# Mutations in a nanobody against Arabidopsis At3g17800

The target is the chloroplastic UV-B-induced protein At3g17800 from Arabidopsis thaliana.

Target sequence: ASSASNDASSGSSPKPIAPLQLQSPAGQFLSQILVSHPHLVPAAVEQQLEQLQTDRDSQGQNKDSASVPGTDIVLYRRIAELKENERRRTLEEILYALVVQKFMEANVSLVPSVSPSSDPSGRVDTWPTKVEKLERLHSPEMYEMIHNHLALILGSRMGDLNSVAQISKLRVGQVYAASVMYGYFLKRVDQRFQLEKTMKILPGGSDESKTSVEQAEGTATYQAAVSSHPEVGAFAGGVSAKGFGSEIKPSRLRSYVMSFDAETLQRYATIRSREAVGIIEKHTEALFGKPEIVITPEGTVDSSKDEQIKISFGGMKRLVLEAVTFGSFLWDVESHVDARYHFVLN

Starting nanobody, numbered sequentially along the chain: QVQLVESGGGVVQPGRSLRLSCAASGFEFKSYTMGWYRQAPGKQRELVASITYSGGQYNYADSVQGRFTISRDNSKNTMYLQMNSLKPEDTAVYYCATFERSPYLKDMSHWGQGTQVTVSS

All structures and effects on binding described here are computed rather than measured.

## T52L

The first mutant replaces Thr52, in the nanobody's CDR2, with a larger, hydrophobic leucine. The starting design cannot be placed reliably on the target, so the threonine has no contacts to assign. Predicted binding by the T52L mutant trails that of the start, which remains the working design. The mutant's placement is also uncertain, leaving no structural explanation.

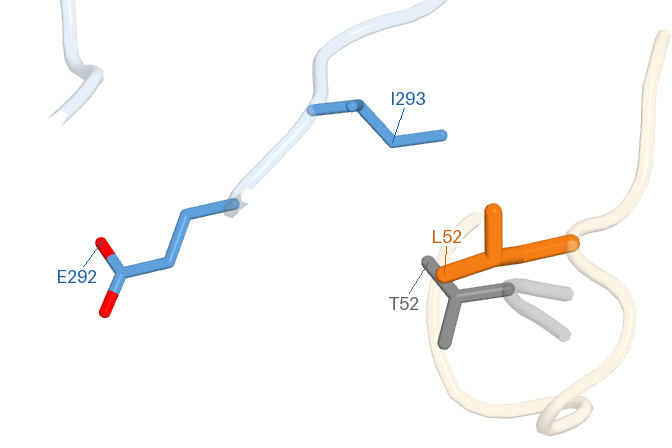
T52L is shown near target Glu292 and Ile293, with the old side chain gray, the new one orange and target residues blue. Throughout, dashed lines are the polar contacts of just the one model drawn; some don't hold up in repeat predictions, and the text doesn't count them.

## T52N

The same threonine, with no defined partners, becomes asparagine, exchanging a hydroxyl for an amide. The calculations indicate that T52N disfavors complex formation. There is still no dependable pose, and keeping the position polar is apparently not enough.

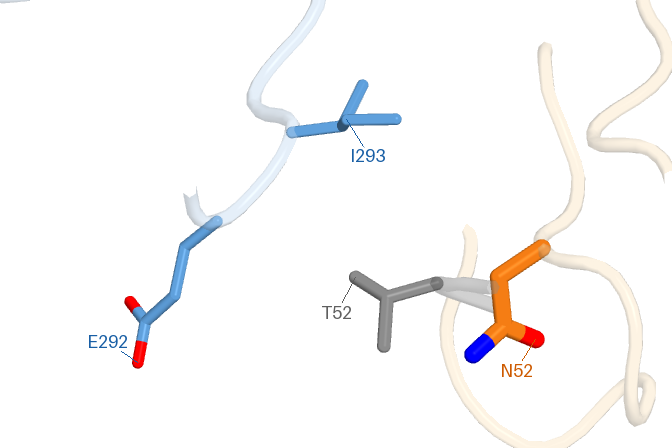
T52N is shown beside target Glu292 and Ile293.

## T52Y

Tyrosine keeps a hydroxyl at binder position 52 but carries it at the end of an aromatic ring. Introducing T52Y is expected to lower binding relative to the start. Neither structure is settled enough to show why.

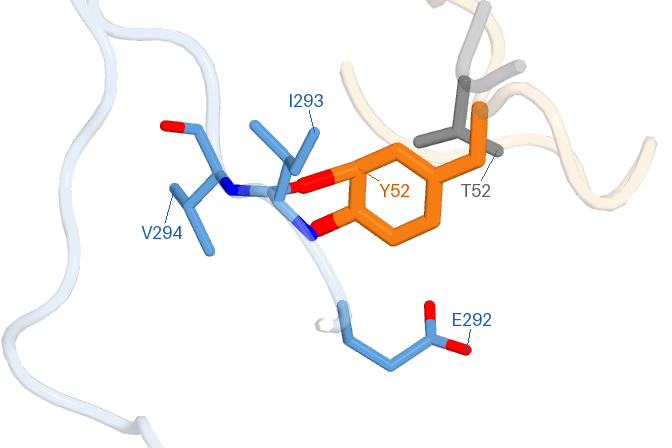
T52Y is shown with target Glu292, Ile293 and Val294.

## T52S

Serine keeps the hydroxyl of Thr52 close to the backbone and removes only the methyl group. T52S is predicted to be strongly beneficial for binding, and this mutant becomes the working design.

The nanobody now takes a defined pose, with Ser52 resting against target Glu292 and hydrogen bonding to it. That glutamate lies in a loop just before the target strand running from Ile293 to Thr296. Since threonine, leucine, asparagine and tyrosine all fare worse, the likely requirement is a hydrogen-bond donor with very little bulk.

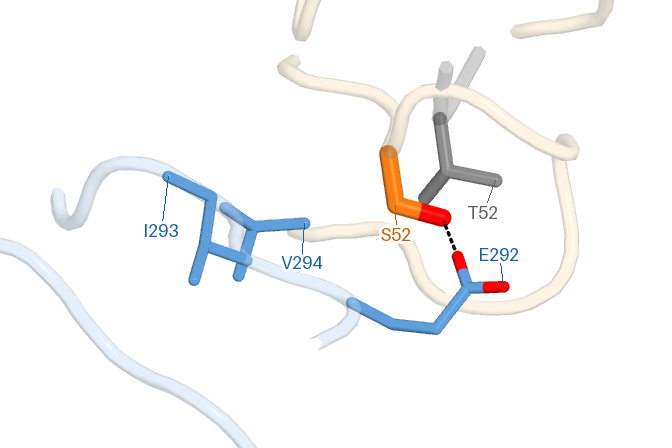
T52S is shown with target Glu292, Ile293 and Val294.

## I51V

Next door in CDR2, Ile51 only grazes target Val294, and valine shortens it by one carbon. Modelled target engagement is greatly reduced relative to the working design, so Ile51 stays.

The mutant loses the defined pose. So faint a contact hardly explains that; perhaps the isoleucine supports CDR2 from within the nanobody.

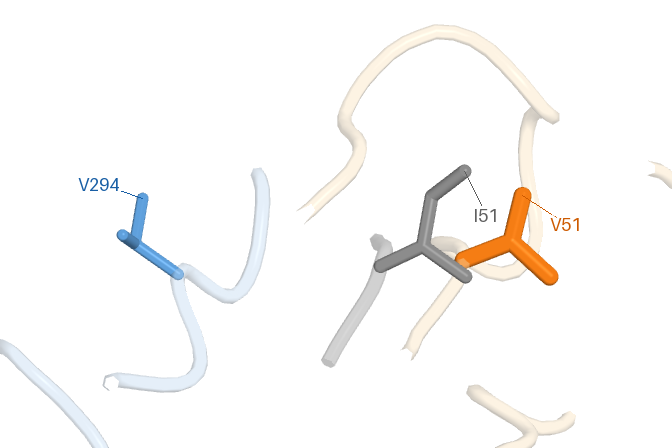
I51V is shown next to target Val294.

## Q57R

Gln57, also in CDR2, lies against target Glu292 and hydrogen bonds to target Ser304. Here it becomes arginine. The Q57R change is predicted to help binding and is carried forward.

Arg57 forms a salt bridge with target Asp302, hydrogen bonds to the target backbone at Glu292, Asp302 and Ser303, and leans on Glu292, Val294 and Ser304. Elsewhere, binder Ser50 comes against target Ile295, and binder Tyr104 against target Gly289. A long, positive side chain probably suits this acidic patch better than a neutral amide.

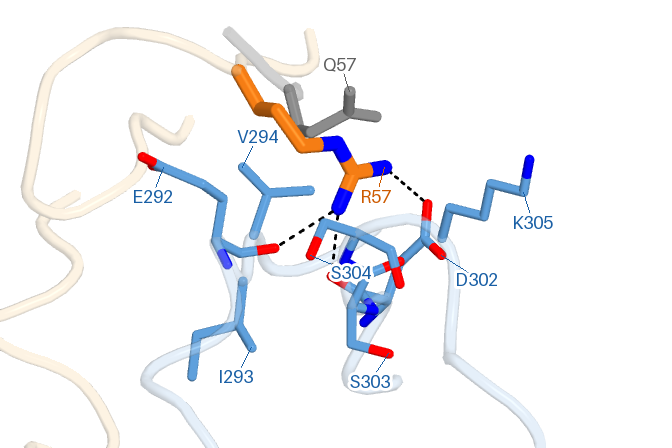
Q57R is shown among target residues including Glu292, Val294, Asp302, Ser303 and Ser304.

## E100A

In CDR3, Glu100 makes only glancing contact with target Ile293 and Val301. Alanine removes its charge and most of its length. Computed binding by the E100A mutant resembles that of the working design, which keeps Glu100.

Ala100 just brushes target Ile293. The glutamate seems to contribute little overall, and simply taking its charge away from this hydrophobic surface brings no clear gain.

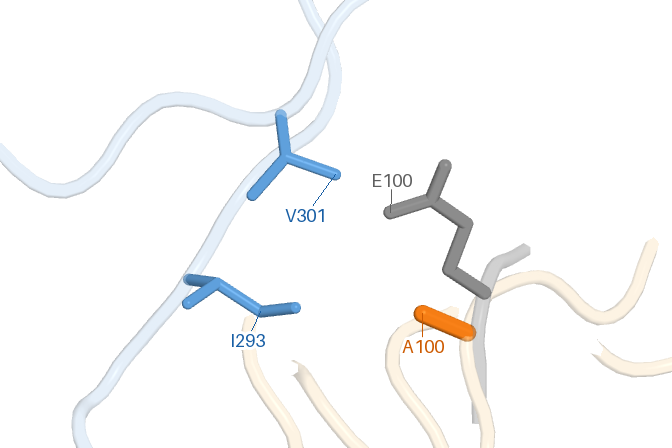
E100A is shown with target Ile293 and Val301.

## E100F

The same loosely engaged Glu100 now becomes phenylalanine. The calculations indicate that E100F disfavors complex formation, and it is set aside.

The ring does pack against target Ile293, Ile295 and Val301. However, binder Leu47, Ser50 and Arg101 lose their packing with target Thr296, Ile295 and Glu281, respectively. Like charges also approach: binder Arg57 nears target Lys305, and binder Arg101 nears target Lys282. These costs may outweigh the local gain.

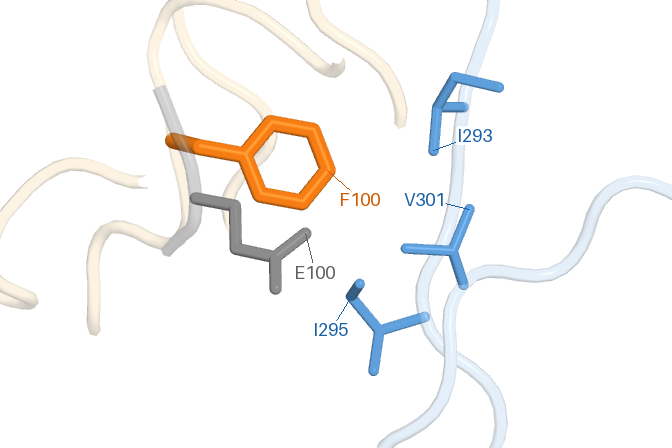
E100F is shown with target Ile293, Ile295 and Val301.

## N59W

Asn59 in CDR2 sits against target Val294 and hydrogen bonds to the backbone of target Ile295. Introducing tryptophan here is expected to lower binding, so the asparagine is retained.

Trp59 spreads over target Val294, Thr296 and Pro297 but lacks the backbone hydrogen bond, and the nanobody's framework Leu47 loses its contact with target Pro297. The extra surface probably does not repay a lost polar interaction and a disturbed neighbour.

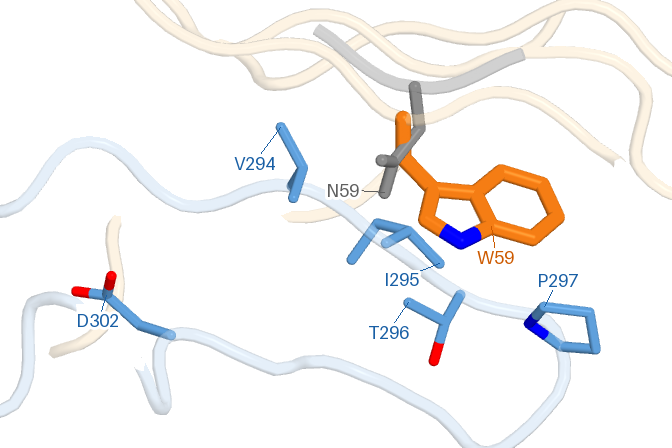
N59W is shown along target Val294, Ile295, Thr296 and Pro297.

## E100Y

This mutant returns to binder Glu100, still at the fringe of target Ile293 and Val301, and substitutes tyrosine. E100Y is predicted to be beneficial for binding and joins T52S and Q57R in the working design.

Tyr100 covers target Ile293, Ile295 and Val301. Hydrogen bonds appear from binder Tyr53 to target Glu292 and from binder Ser102 to target Glu285, while the backbone of binder Ser31 loses its bond to target Lys290. Phenylalanine reaches the same hydrophobic residues and fares worse, so ring packing alone cannot be the reason. The hydroxyl may suit a partly exposed site, although no hydrogen bond from it to the target is seen.

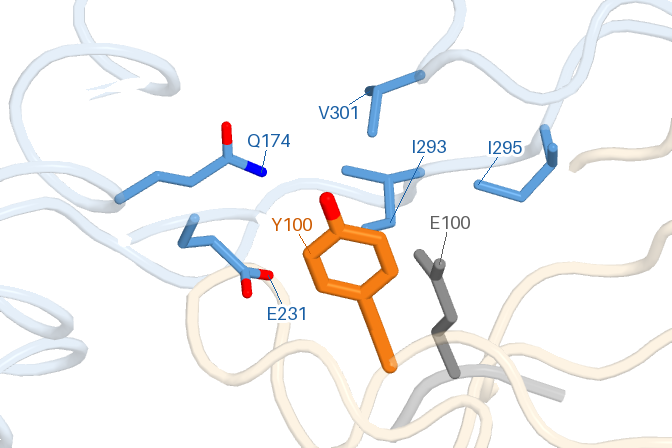
E100Y is shown with target Gln174, Glu231, Ile293, Ile295 and Val301.

## Y100R+L105K

Two CDR3 residues become positively charged together: Tyr100, which covers target Ile293, Ile295 and Val301, and Leu105, which rests on Ile280 and Glu281 of a target helix. Modelled engagement is sharply reduced relative to the working design, and neither mutation is kept.

The pose shifts. Arg100 forms a salt bridge with target Glu281, and Lys105 hydrogen bonds to target Ser227 and, through its backbone, Ser228. Both positions abandon their hydrophobic partners, a plausible cause of the drop, but their separate effects cannot be told apart.

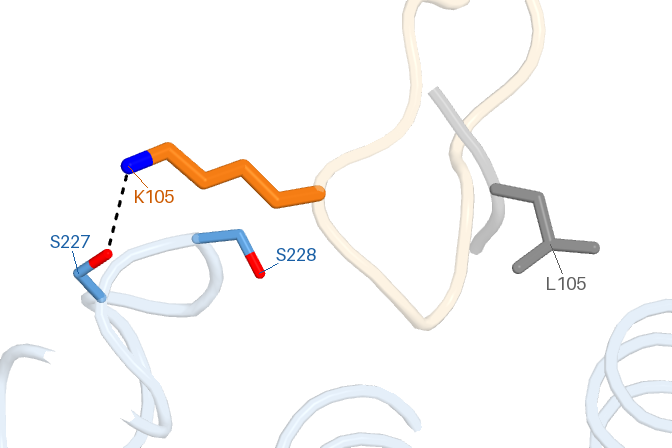
L105K is shown near target Ser227 and Ser228, with the old binder laid onto the new pose.

## F99L

Phe99 in CDR3 contacts target Ile295, and leucine offers a smaller, aliphatic side chain in its place. The F99L change helps predicted binding and is carried forward.

Leu99 keeps the contact with Ile295. Binder Asn59 gains packing with target Thr296, while binder Arg57 settles against target Ser303 and Ser304, giving up Val294 and its bond to the Glu292 backbone. The smaller residue may let the nanobody seat better along the strand, though this exchange of contacts is not a clear explanation.

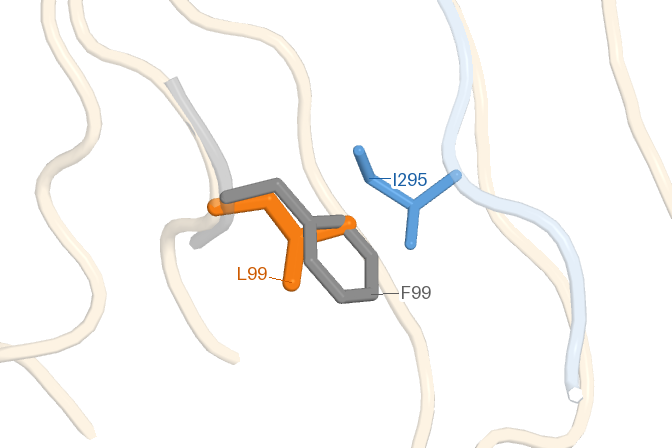
F99L is shown beside target Ile295.

## Y100W

Binder Tyr100, lying over target Ile293, Ile295 and Val301, is enlarged to tryptophan. Predicted binding by the Y100W mutant is about level with that of the working design, so tyrosine stays.

Trp100 keeps those partners and also reaches target Gln174, Thr221 and Ala224, and binder Glu28 gains salt bridges with target Arg88 and Arg274. Meanwhile, binder Asn59 and Ala61 lose their packing with target Thr296 and Pro297. The gains and losses may simply cancel.

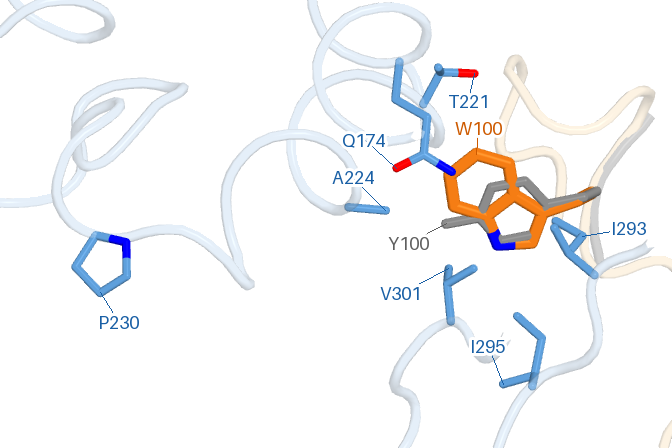
Y100W is shown among target residues including Gln174, Thr221, Ala224, Ile293, Ile295 and Val301.

## R101V

Arg101 in CDR3 lies along Val277 and Glu281 of the target helix and forms a salt bridge with the glutamate. The calculations indicate that replacing it with valine disfavors complex formation, and Arg101 is retained.

Val101 touches both residues but cannot pair with the charge. Hydrogen bonds from binder Thr33 to the target Ile293 backbone and from binder Tyr53 to target Glu292 also disappear. The salt bridge probably matters in itself and may help steady the wider interface.

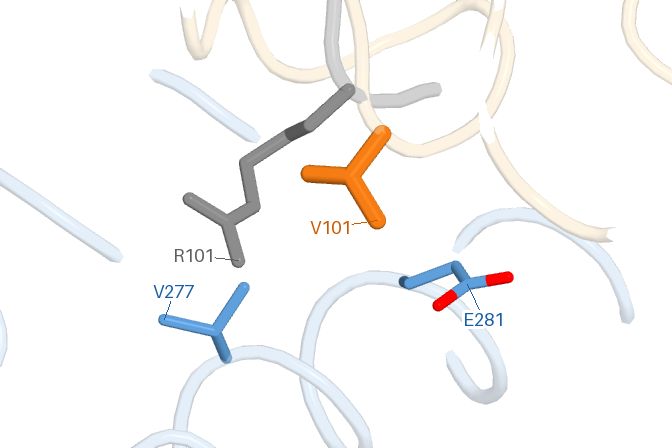
R101V is shown with target Val277 and Glu281.

## T52S+Q57R+F99L+E100Y

The best design overall carries these four mutations. Its predicted binding is far better than that of the start, and its interface is modelled with confidence.

Final sequence: QVQLVESGGGVVQPGRSLRLSCAASGFEFKSYTMGWYRQAPGKQRELVASISYSGGRYNYADSVQGRFTISRDNSKNTMYLQMNSLKPEDTAVYYCATLYRSPYLKDMSHWGQGTQVTVSS

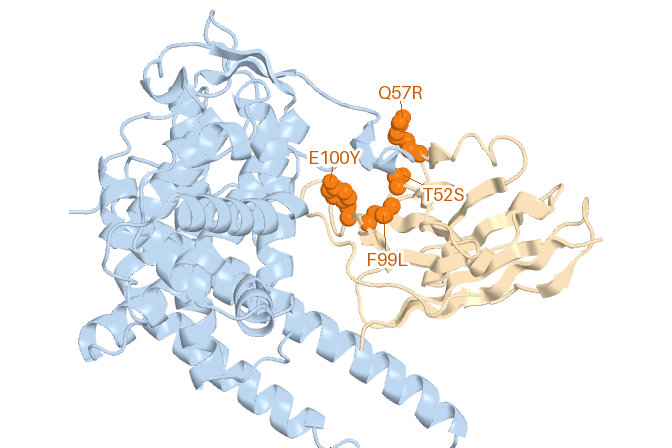
The whole T52S+Q57R+F99L+E100Y complex is shown with the target pale blue, the binder pale orange and the mutated side chains as orange spheres.

The predictions favor a binder that follows the target's Ile293 to Thr296 strand and satisfies the acidic residues nearby. In CDR2, that means a small serine at position 52, joining Tyr53 and Ser54 around target Glu292, and arginine at 57 to reach target Asp302. Binder Thr33 and Ser50 hydrogen bond to the strand's backbone, and Ile51 and the compact Asn59 are best kept.

In CDR3, the predictions favor leucine at 99 against target Ile295, an aromatic ring with a polar group at 100 (tyrosine, or comparably tryptophan), and arginine at 101 for target Glu281. Binder Pro103 and Tyr104 contact the target around Gln174 and the loop before the strand, and Leu105 rests on target Met181 and Ile280, though none of these is tested alone.

The changes to avoid are anything bulkier than serine at binder position 52, shortening Ile51, tryptophan at 59, phenylalanine at 100, replacing the charged Arg101 with valine, and placing positive charges at 100 and 105 together.